Designing a minibinder for a MoaF-like domain

A tryptophan lies on one of the strands of our target, a MoaF-like domain-containing protein, in a site that also holds several phenylalanines and a loop rich in acidic residues. The binder is a 67-residue miniprotein that meets this surface with a helix and its own strands.

Target sequence: MKSNPFEGKSAEIKFDSGLQFRIDFLPDNQLRWTSIREEDAGATDVESIHFEEYPGGIYSIDWVEESGLCVSYTVDVPNNYVKSFMTFTDENYRGGRRPFTHEGPFHFITENS

Starting binder: GEYFARERKLKTASGKDITVLNIYRRDDDTDEKTLAYMFVFDEDGKLLLSTDSPSEAVVLLNFILNQ

Backbone model:
Amino acid sequence: MKSNPFEGKSAEIKFDSGLQFRIDFLPDNQLRWTSIREEDAGATDVESIHFEEYPGGIYSIDWVEESGLCVSYTVDVPNNYVKSFMTFTDENYRGGRRPFTHEGPFHFITENS
Amino acid sequence: GEYFARERKLKTASGKDITVLNIYRRDDDTDEKTLAYMFVFDEDGKLLLSTDSPSEAVVLLNFILNQ
Repeated sequence: MKSNPFEGKSAEIKFDSGLQFRIDFLPDNQLRWTSIREEDAGATDVESIHFEEYPGGIYSIDWVEESGLCVSYTVDVPNNYVKSFMTFTDENYRGGRRPFTHEGPFHFITENS
Repeated sequence: GEYFARERKLKTASGKDITVLNIYRRDDDTDEKTLAYMFVFDEDGKLLLSTDSPSEAVVLLNFILNQ
């Protein structure tokens, strides 16, 4: 299993939905996300991710959470941007899964120096 | 671990009042505090959200706040 080039780095995401996260890229194809906006600060978990690199500095980062929530990030590193597609349980939607998308700035951070 | 509560009164995008009750757990070994449960109530005290999933808490509270 190939290590990903984000390992050991952290990033901050500010989605246009109002959600804000710190992402810590961990060994063994894991990440920790932590909500940093005030309303739910401290919400956090560790995820096992599928990581794929594409031409032009584009990456996909995908995972399924313990609750069954599915998340797919498309990260455009040269443009400091991320788009997210996710689904979560909602019986009123096709297949019992409500889709949700949001997007926003993505920046690696260096505050650990 | 030790549990403690934090209560916030917030307004949705349309101006409705809600109460968010966050229950945190402190790790006995590291003293780290993480969100263990979230409950959200409308202004009449009706339960809008009850979850022990951090991801559900973040996503569903966001839907409520954007109402």

At the start, the binder's helix rests P54, S55 and V58 against that tryptophan, W33, and sets V59, L60 and F63 against target F88. Each mutant is compared with the parent, the best design so far, and only an improvement replaces it. All structures and outcomes here come from computation, and none has been measured in an experiment.

Problem: A binder must be at least as good as the parent. Does the D44N, S55G mutant clear that bar?

Solution: Yes, and it is predicted to surpass it. On the binder's helix, S55 lies against target W33 and hydrogen-bonds to E65, whereas glycine only grazes these and L69. Binder R8 gains contact with target E38, and binder E56 with target S67, so removing the side chain may let the helix settle better. Binder loop position 44 makes no lasting contact in either form, but the swaps are not tested apart. Both carry forward.

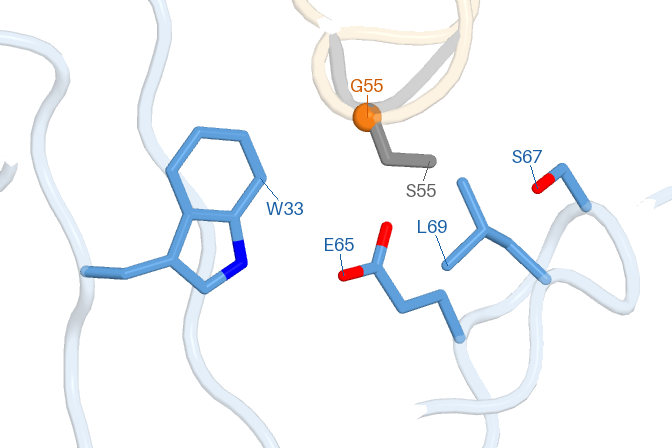
S55G near target W33, E65, S67 and L69, with the old side chain in gray, the new in orange and target residues in blue. The close-ups each come from a single predicted structure, whose polar contacts are dashed; the description keeps to bonds found in a majority of the models.

Problem: Would the binder be expected to bind better or worse after R8D and E56G?

Solution: Far worse, by prediction. In the parent, R8 on the first strand forms a salt bridge with target E38 and bonds to its backbone, while helix residue E56 touches target S67. The mutant cannot be placed reliably on the target. Aspartate may be repelled by the acidic loop, or another glycine may loosen the helix.

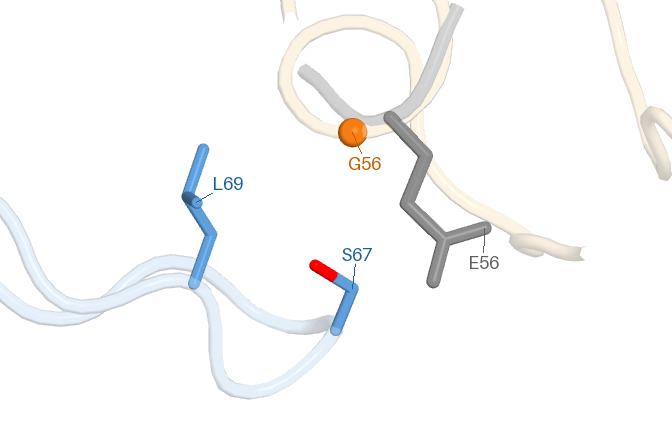
E56G beside target S67 and L69.

Problem: True or false: the K33I mutant is predicted to outperform the parent.

Solution: False, the two roughly tie, so the parent stays. K33, on the binder's third strand, has no stable partner, and isoleucine only brushes target G42, apparently too lightly to matter.

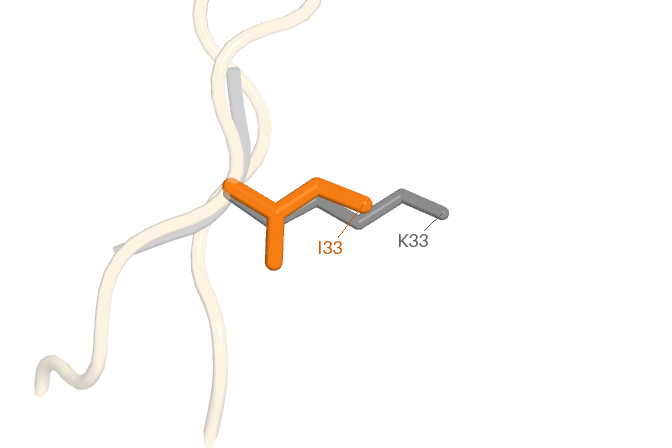
K33I, with no target residue near enough to draw.

Problem: Does the P54W, F63I mutant at least match the parent?

Solution: No, its predicted binding falls short. Binder P54, at the start of the helix, nestles against target W33, A43, T44 and D45, and tryptophan keeps only W33 and A43. Binder Y24, T34 and L35 also lose their links to target A41, T44 and G42, respectively. Binder I63 retains the phenylalanine's partners, target F88, R98 and F100. This suggests that bulk at 54 displaces the binder's strands, though either swap could contribute.

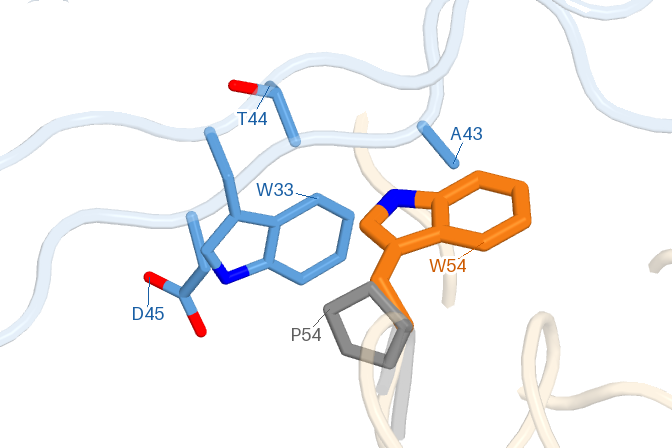
P54W among target W33, A43, T44 and D45.

Problem: Is predicted binding better or worse after N62Q?

Solution: Better, and the swap joins the parent. On the binder's helix, both amides hydrogen-bond to the backbone of target S17. Glutamine trades contact with target L19 for contact with S17 and adds a hydrogen bond to R37, while binder L65 leaves target E39. The extra methylene plausibly gives it the reach to bridge the target's loops.

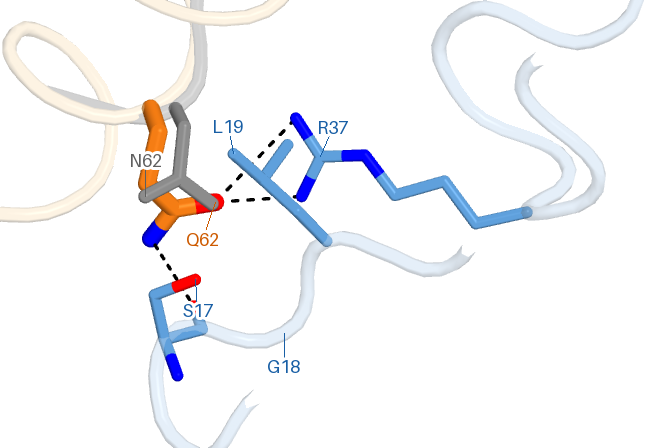
N62Q with target S17, G18, L19 and R37.

Problem: True or false: P54N would beat the parent in predicted binding.

Solution: False, it would do far worse. The proline's fit against target W33, A43, T44 and D45 gives way to a complex with no dependable arrangement. A flexible, polar amide is probably a poor substitute for a rigid, nonpolar ring against tryptophan.

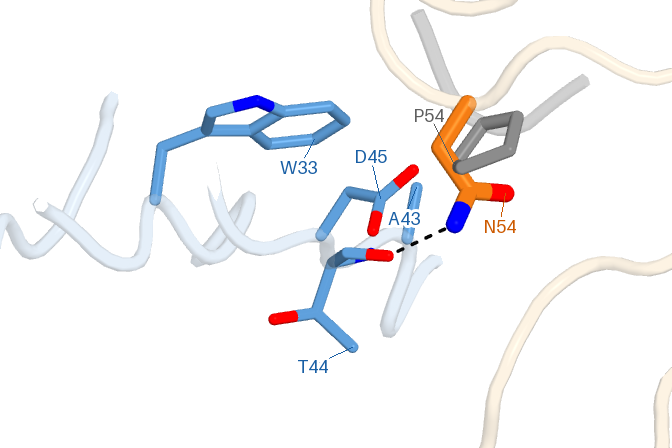
P54N with target W33, A43, T44 and D45.

Problem: With the parent as the bar, does the F39K mutant reach it?

Solution: Yes, it is predicted to match it, and the parent is kept. Neither side chain at this position on the binder's third strand engages the target steadily, which may be why so large a chemical change matters so little.

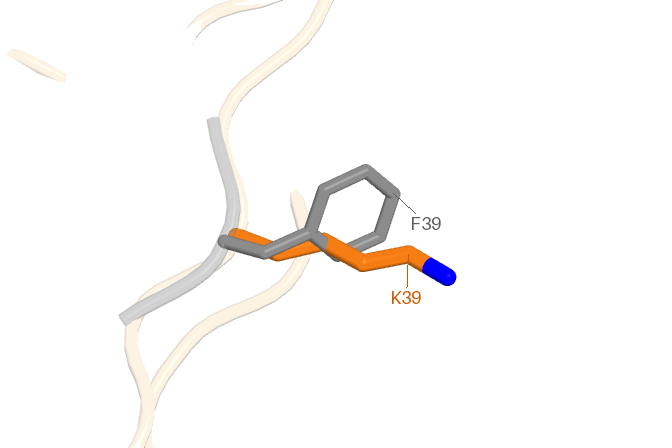
F39K, with no target residue close enough to show.

Problem: Should the binder fare better or worse after R8N?

Solution: Neither, as predicted binding is similar, and R8 stays. Asparagine gives up the salt bridge to target E38 and only skims E38 and E39, while binder V59 loses target L69. The salt bridge therefore seems dispensable, as can happen with charge pairs that compete with water.

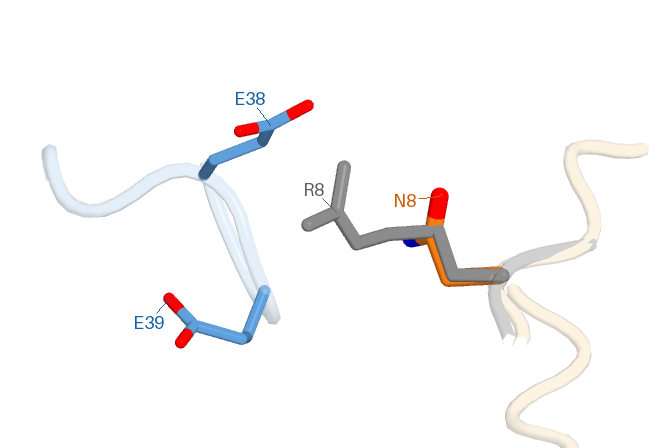
R8N beside target E38 and E39.

Problem: True or false: the L35S, L65F mutant would outdo the parent.

Solution: False, it is predicted to fall far behind. On the binder's third strand, L35 touches target A43 and shares a backbone hydrogen bond with G42. Serine keeps neither. On the helix, F65 reaches target E39 where leucine only grazed R37, but binder L10 and N22 lose E39, and binder T34 loses target T44. Leucine 35 may brace the strand pairing, or the new ring may disturb the acidic loop, and this mutant cannot tell us which.

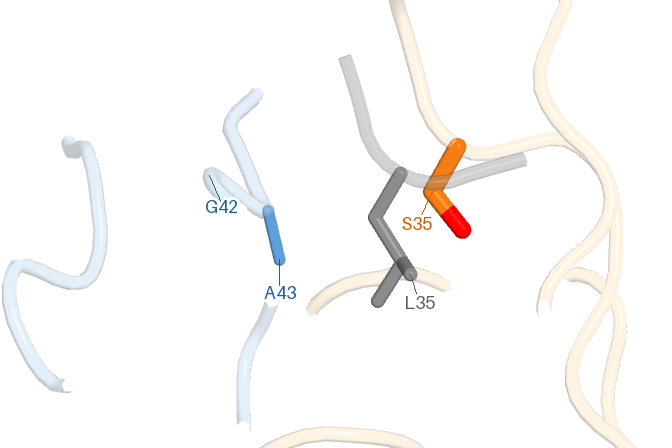
L35S next to target G42 and A43.

Problem: Is the P54H mutant at least as good as the parent?

Solution: No, it falls far short in prediction. Histidine keeps target W33 and A43 and bonds to the T44 backbone, but lacks proline's close fit with T44 and D45. Binder T34 loses target T44, and binder L35 loses its backbone bond to target G42. New contacts, binder M38 with target D40 and binder Q62 with target L19, do not compensate. The larger ring probably pries the strands apart.

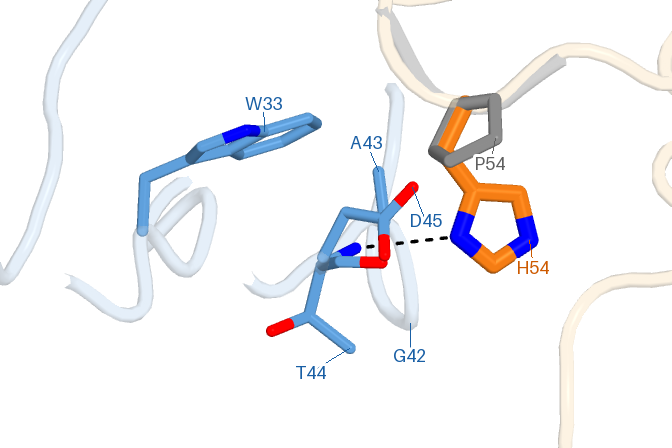
P54H among target W33, G42, A43, T44 and D45.

Problem: Would V59L with F63L make predicted binding better or worse?

Solution: Neither, it should be similar, and the parent stands. On the binder's helix, position 59 exchanges target L69 and M86 for F100 while keeping F88. Position 63 lets go of target R98 but holds F88 and F100. This aromatic patch seems to accept more than one shape of hydrophobic side chain.

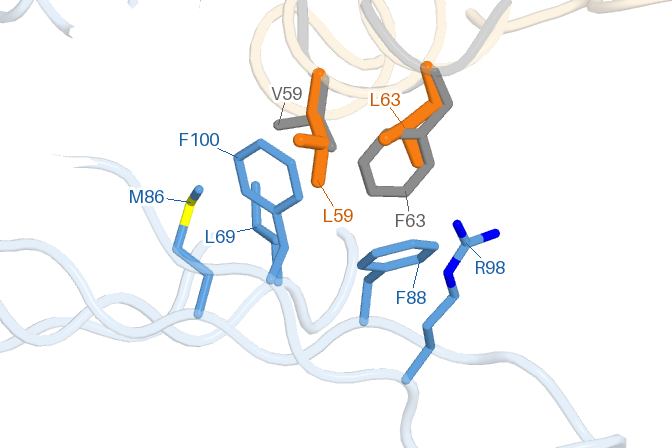
V59L and F63L with target L69, M86, F88, R98 and F100.

Problem: True or false: the L35Q, P54L mutant would improve on the parent.

Solution: False, its computed binding is much poorer. Binder Q35 loses target G42 and A43, and binder L54 makes only glancing contact with target W33, A43 and T44. Binder L10 and N22 release target E39, and binder Y24 releases target A41. The helix gains contacts with target S17, L19 and S35, which suggests a shift at the strands' expense, though neither swap can be blamed alone.

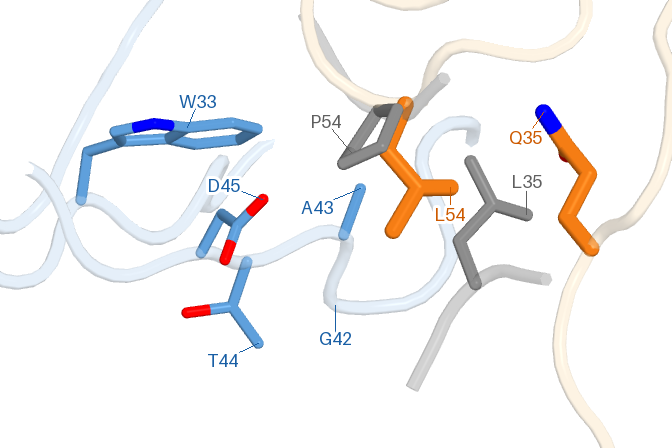
P54L and L35Q with target W33, G42, A43, T44 and D45.

Problem: Does the G55V mutant measure up to the parent?

Solution: No, it is predicted to be far weaker. Valine presses on target W33, E65 and L69, which glycine hardly reaches, while binder E56 loses target S67 and binder V59 loses target L69. What looks like a gap worth filling is probably the clearance the helix needs to lie close.

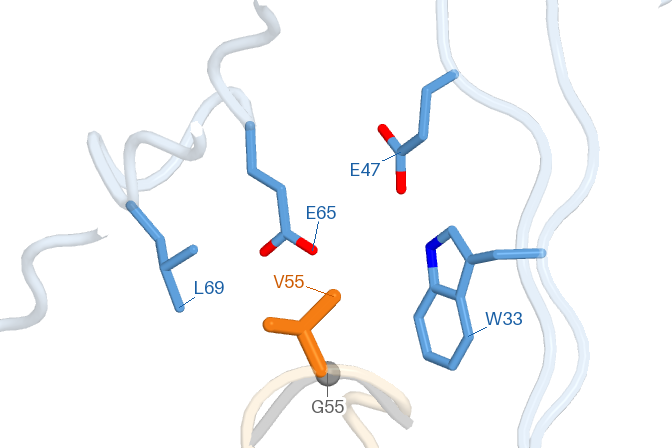
G55V near target W33, E47, E65 and L69.

Problem: Should we expect better or worse binding after R8M and L60K?

Solution: Better, in prediction, and both swaps enter the parent. Binder M8 leans on target E39, and binder R6 takes over the salt bridge to target E38. On the helix, K60 keeps leucine's contact with target F88 and adds hydrogen bonds to the side chain and backbone of T89. Lysine suits such a border, with a nonpolar stem and a polar tip, though the credit cannot be divided between the swaps. Elsewhere, binder S53 bonds to target S67, binder E56 moves from S67 to target L69, and binder V58 and V59 lose target W33 and L69, respectively.

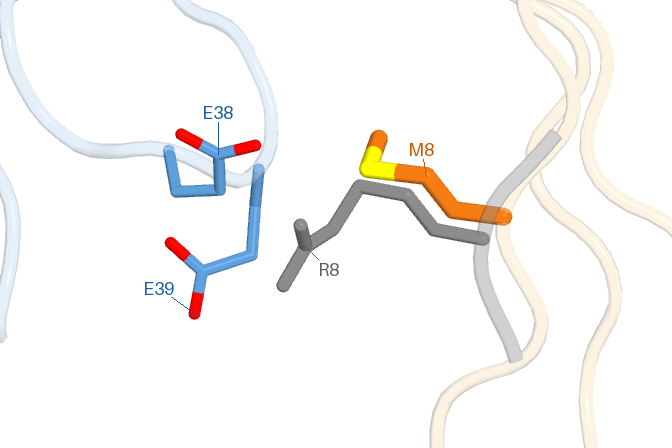
R8M beside target E38 and E39.

Problem: True or false: P54A is expected to bind more strongly than the parent.

Solution: False, it is expected to do far worse. Proline sits against target W33, A43 and T44, but with alanine no trustworthy bound structure emerges. Being small and nonpolar is apparently not enough. Proline's ring may both fit the surface and fix the backbone where the helix begins.

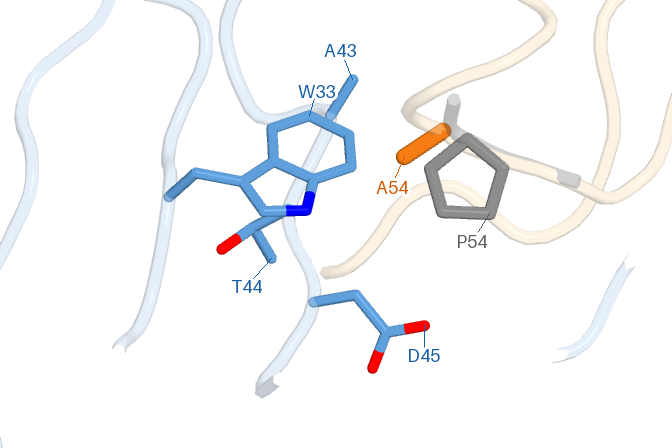
P54A laid onto the parent's pose, with target W33, A43, T44 and D45.

Problem: Can the D31G, V59I mutant hold its own against the parent?

Solution: Yes, it is modelled as about equal, so neither swap is kept. Position 31 on the binder's third strand has no lasting target contact either way. Binder I59 meets target M86, F88 and F100 just as valine does, again suggesting a tolerant patch.

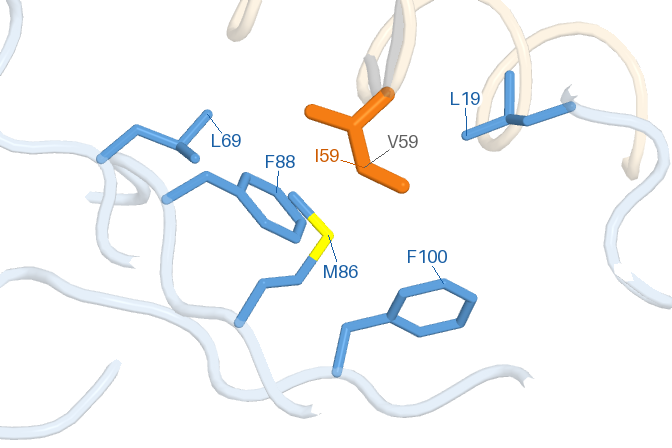
V59I with target L19, L69, M86, F88 and F100.

Problem: Would E56Y with K60R strengthen or weaken predicted binding?

Solution: Weaken it greatly. Binder E56 and K60 both lie against target F88 and hydrogen-bond to T89, and E56 also touches target L69. Neither replacement holds a steady contact, and binder S53, V58 and V59 lose their links to target S67, R37 and M86, respectively. Arginine preserves the charge at 60, so its shape, the tyrosine's bulk or the lost carboxylate may be responsible.

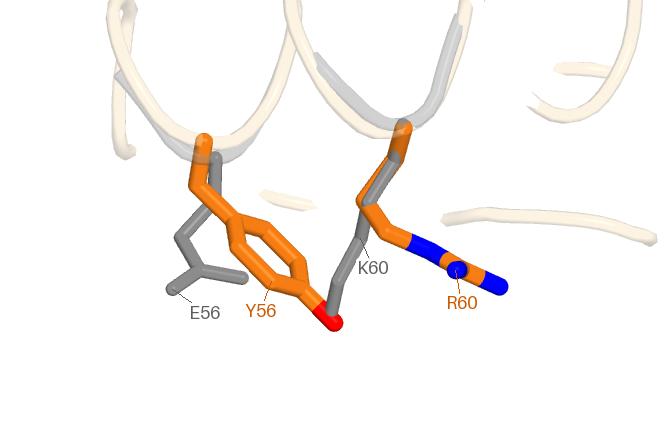
E56Y and K60R, with the parent laid onto the new pose and no target residue near enough to draw.

The best design overall is the R8M, L60K mutant, which also inherits D44N, S55G and N62Q. It is predicted to bind far better than the start, with a confidently modelled interface.

Final binder: GEYFAREMKLKTASGKDITVLNIYRRDDDTDEKTLAYMFVFDENGKLLLSTDSPGEAVVKLQFILNQ

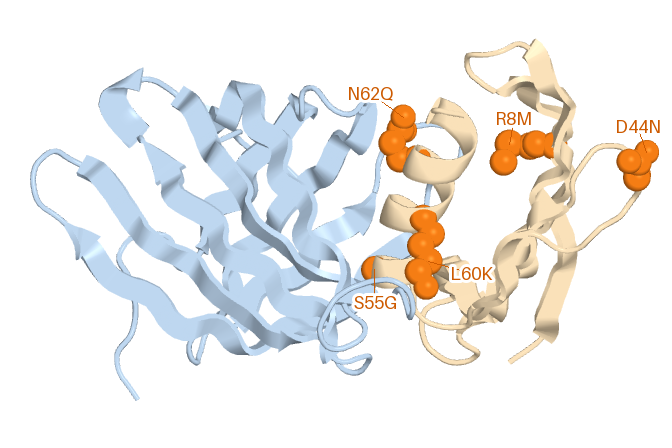
The whole final complex, with the target in pale blue, the binder in pale orange and side chains that differ from the start as orange spheres.

For this target, the predictions favor a helix that begins with proline at binder position 54, against target W33, A43 and T44, followed by glycine at 55. Further along, they favor hydrophobic side chains at 59 and 63 for target F88 and F100, with some freedom of shape, and glutamine at 62 to span target S17 and R37. The best design also places binder E56 and K60 at target T89, binder L35 along target G42 and A43, and binder R6, M8 and L10 at the acidic loop, though no mutant isolates their individual worth.

The predictions disfavor replacing the binder's P54 or filling position 55 with valine. Paired swaps also counsel caution over polar residues at 35, aspartate at 8 with glycine at 56, and tyrosine at 56 with arginine at 60. Swaps at binder positions 31, 33 and 39, which scarcely meet the target, bring no predicted gain.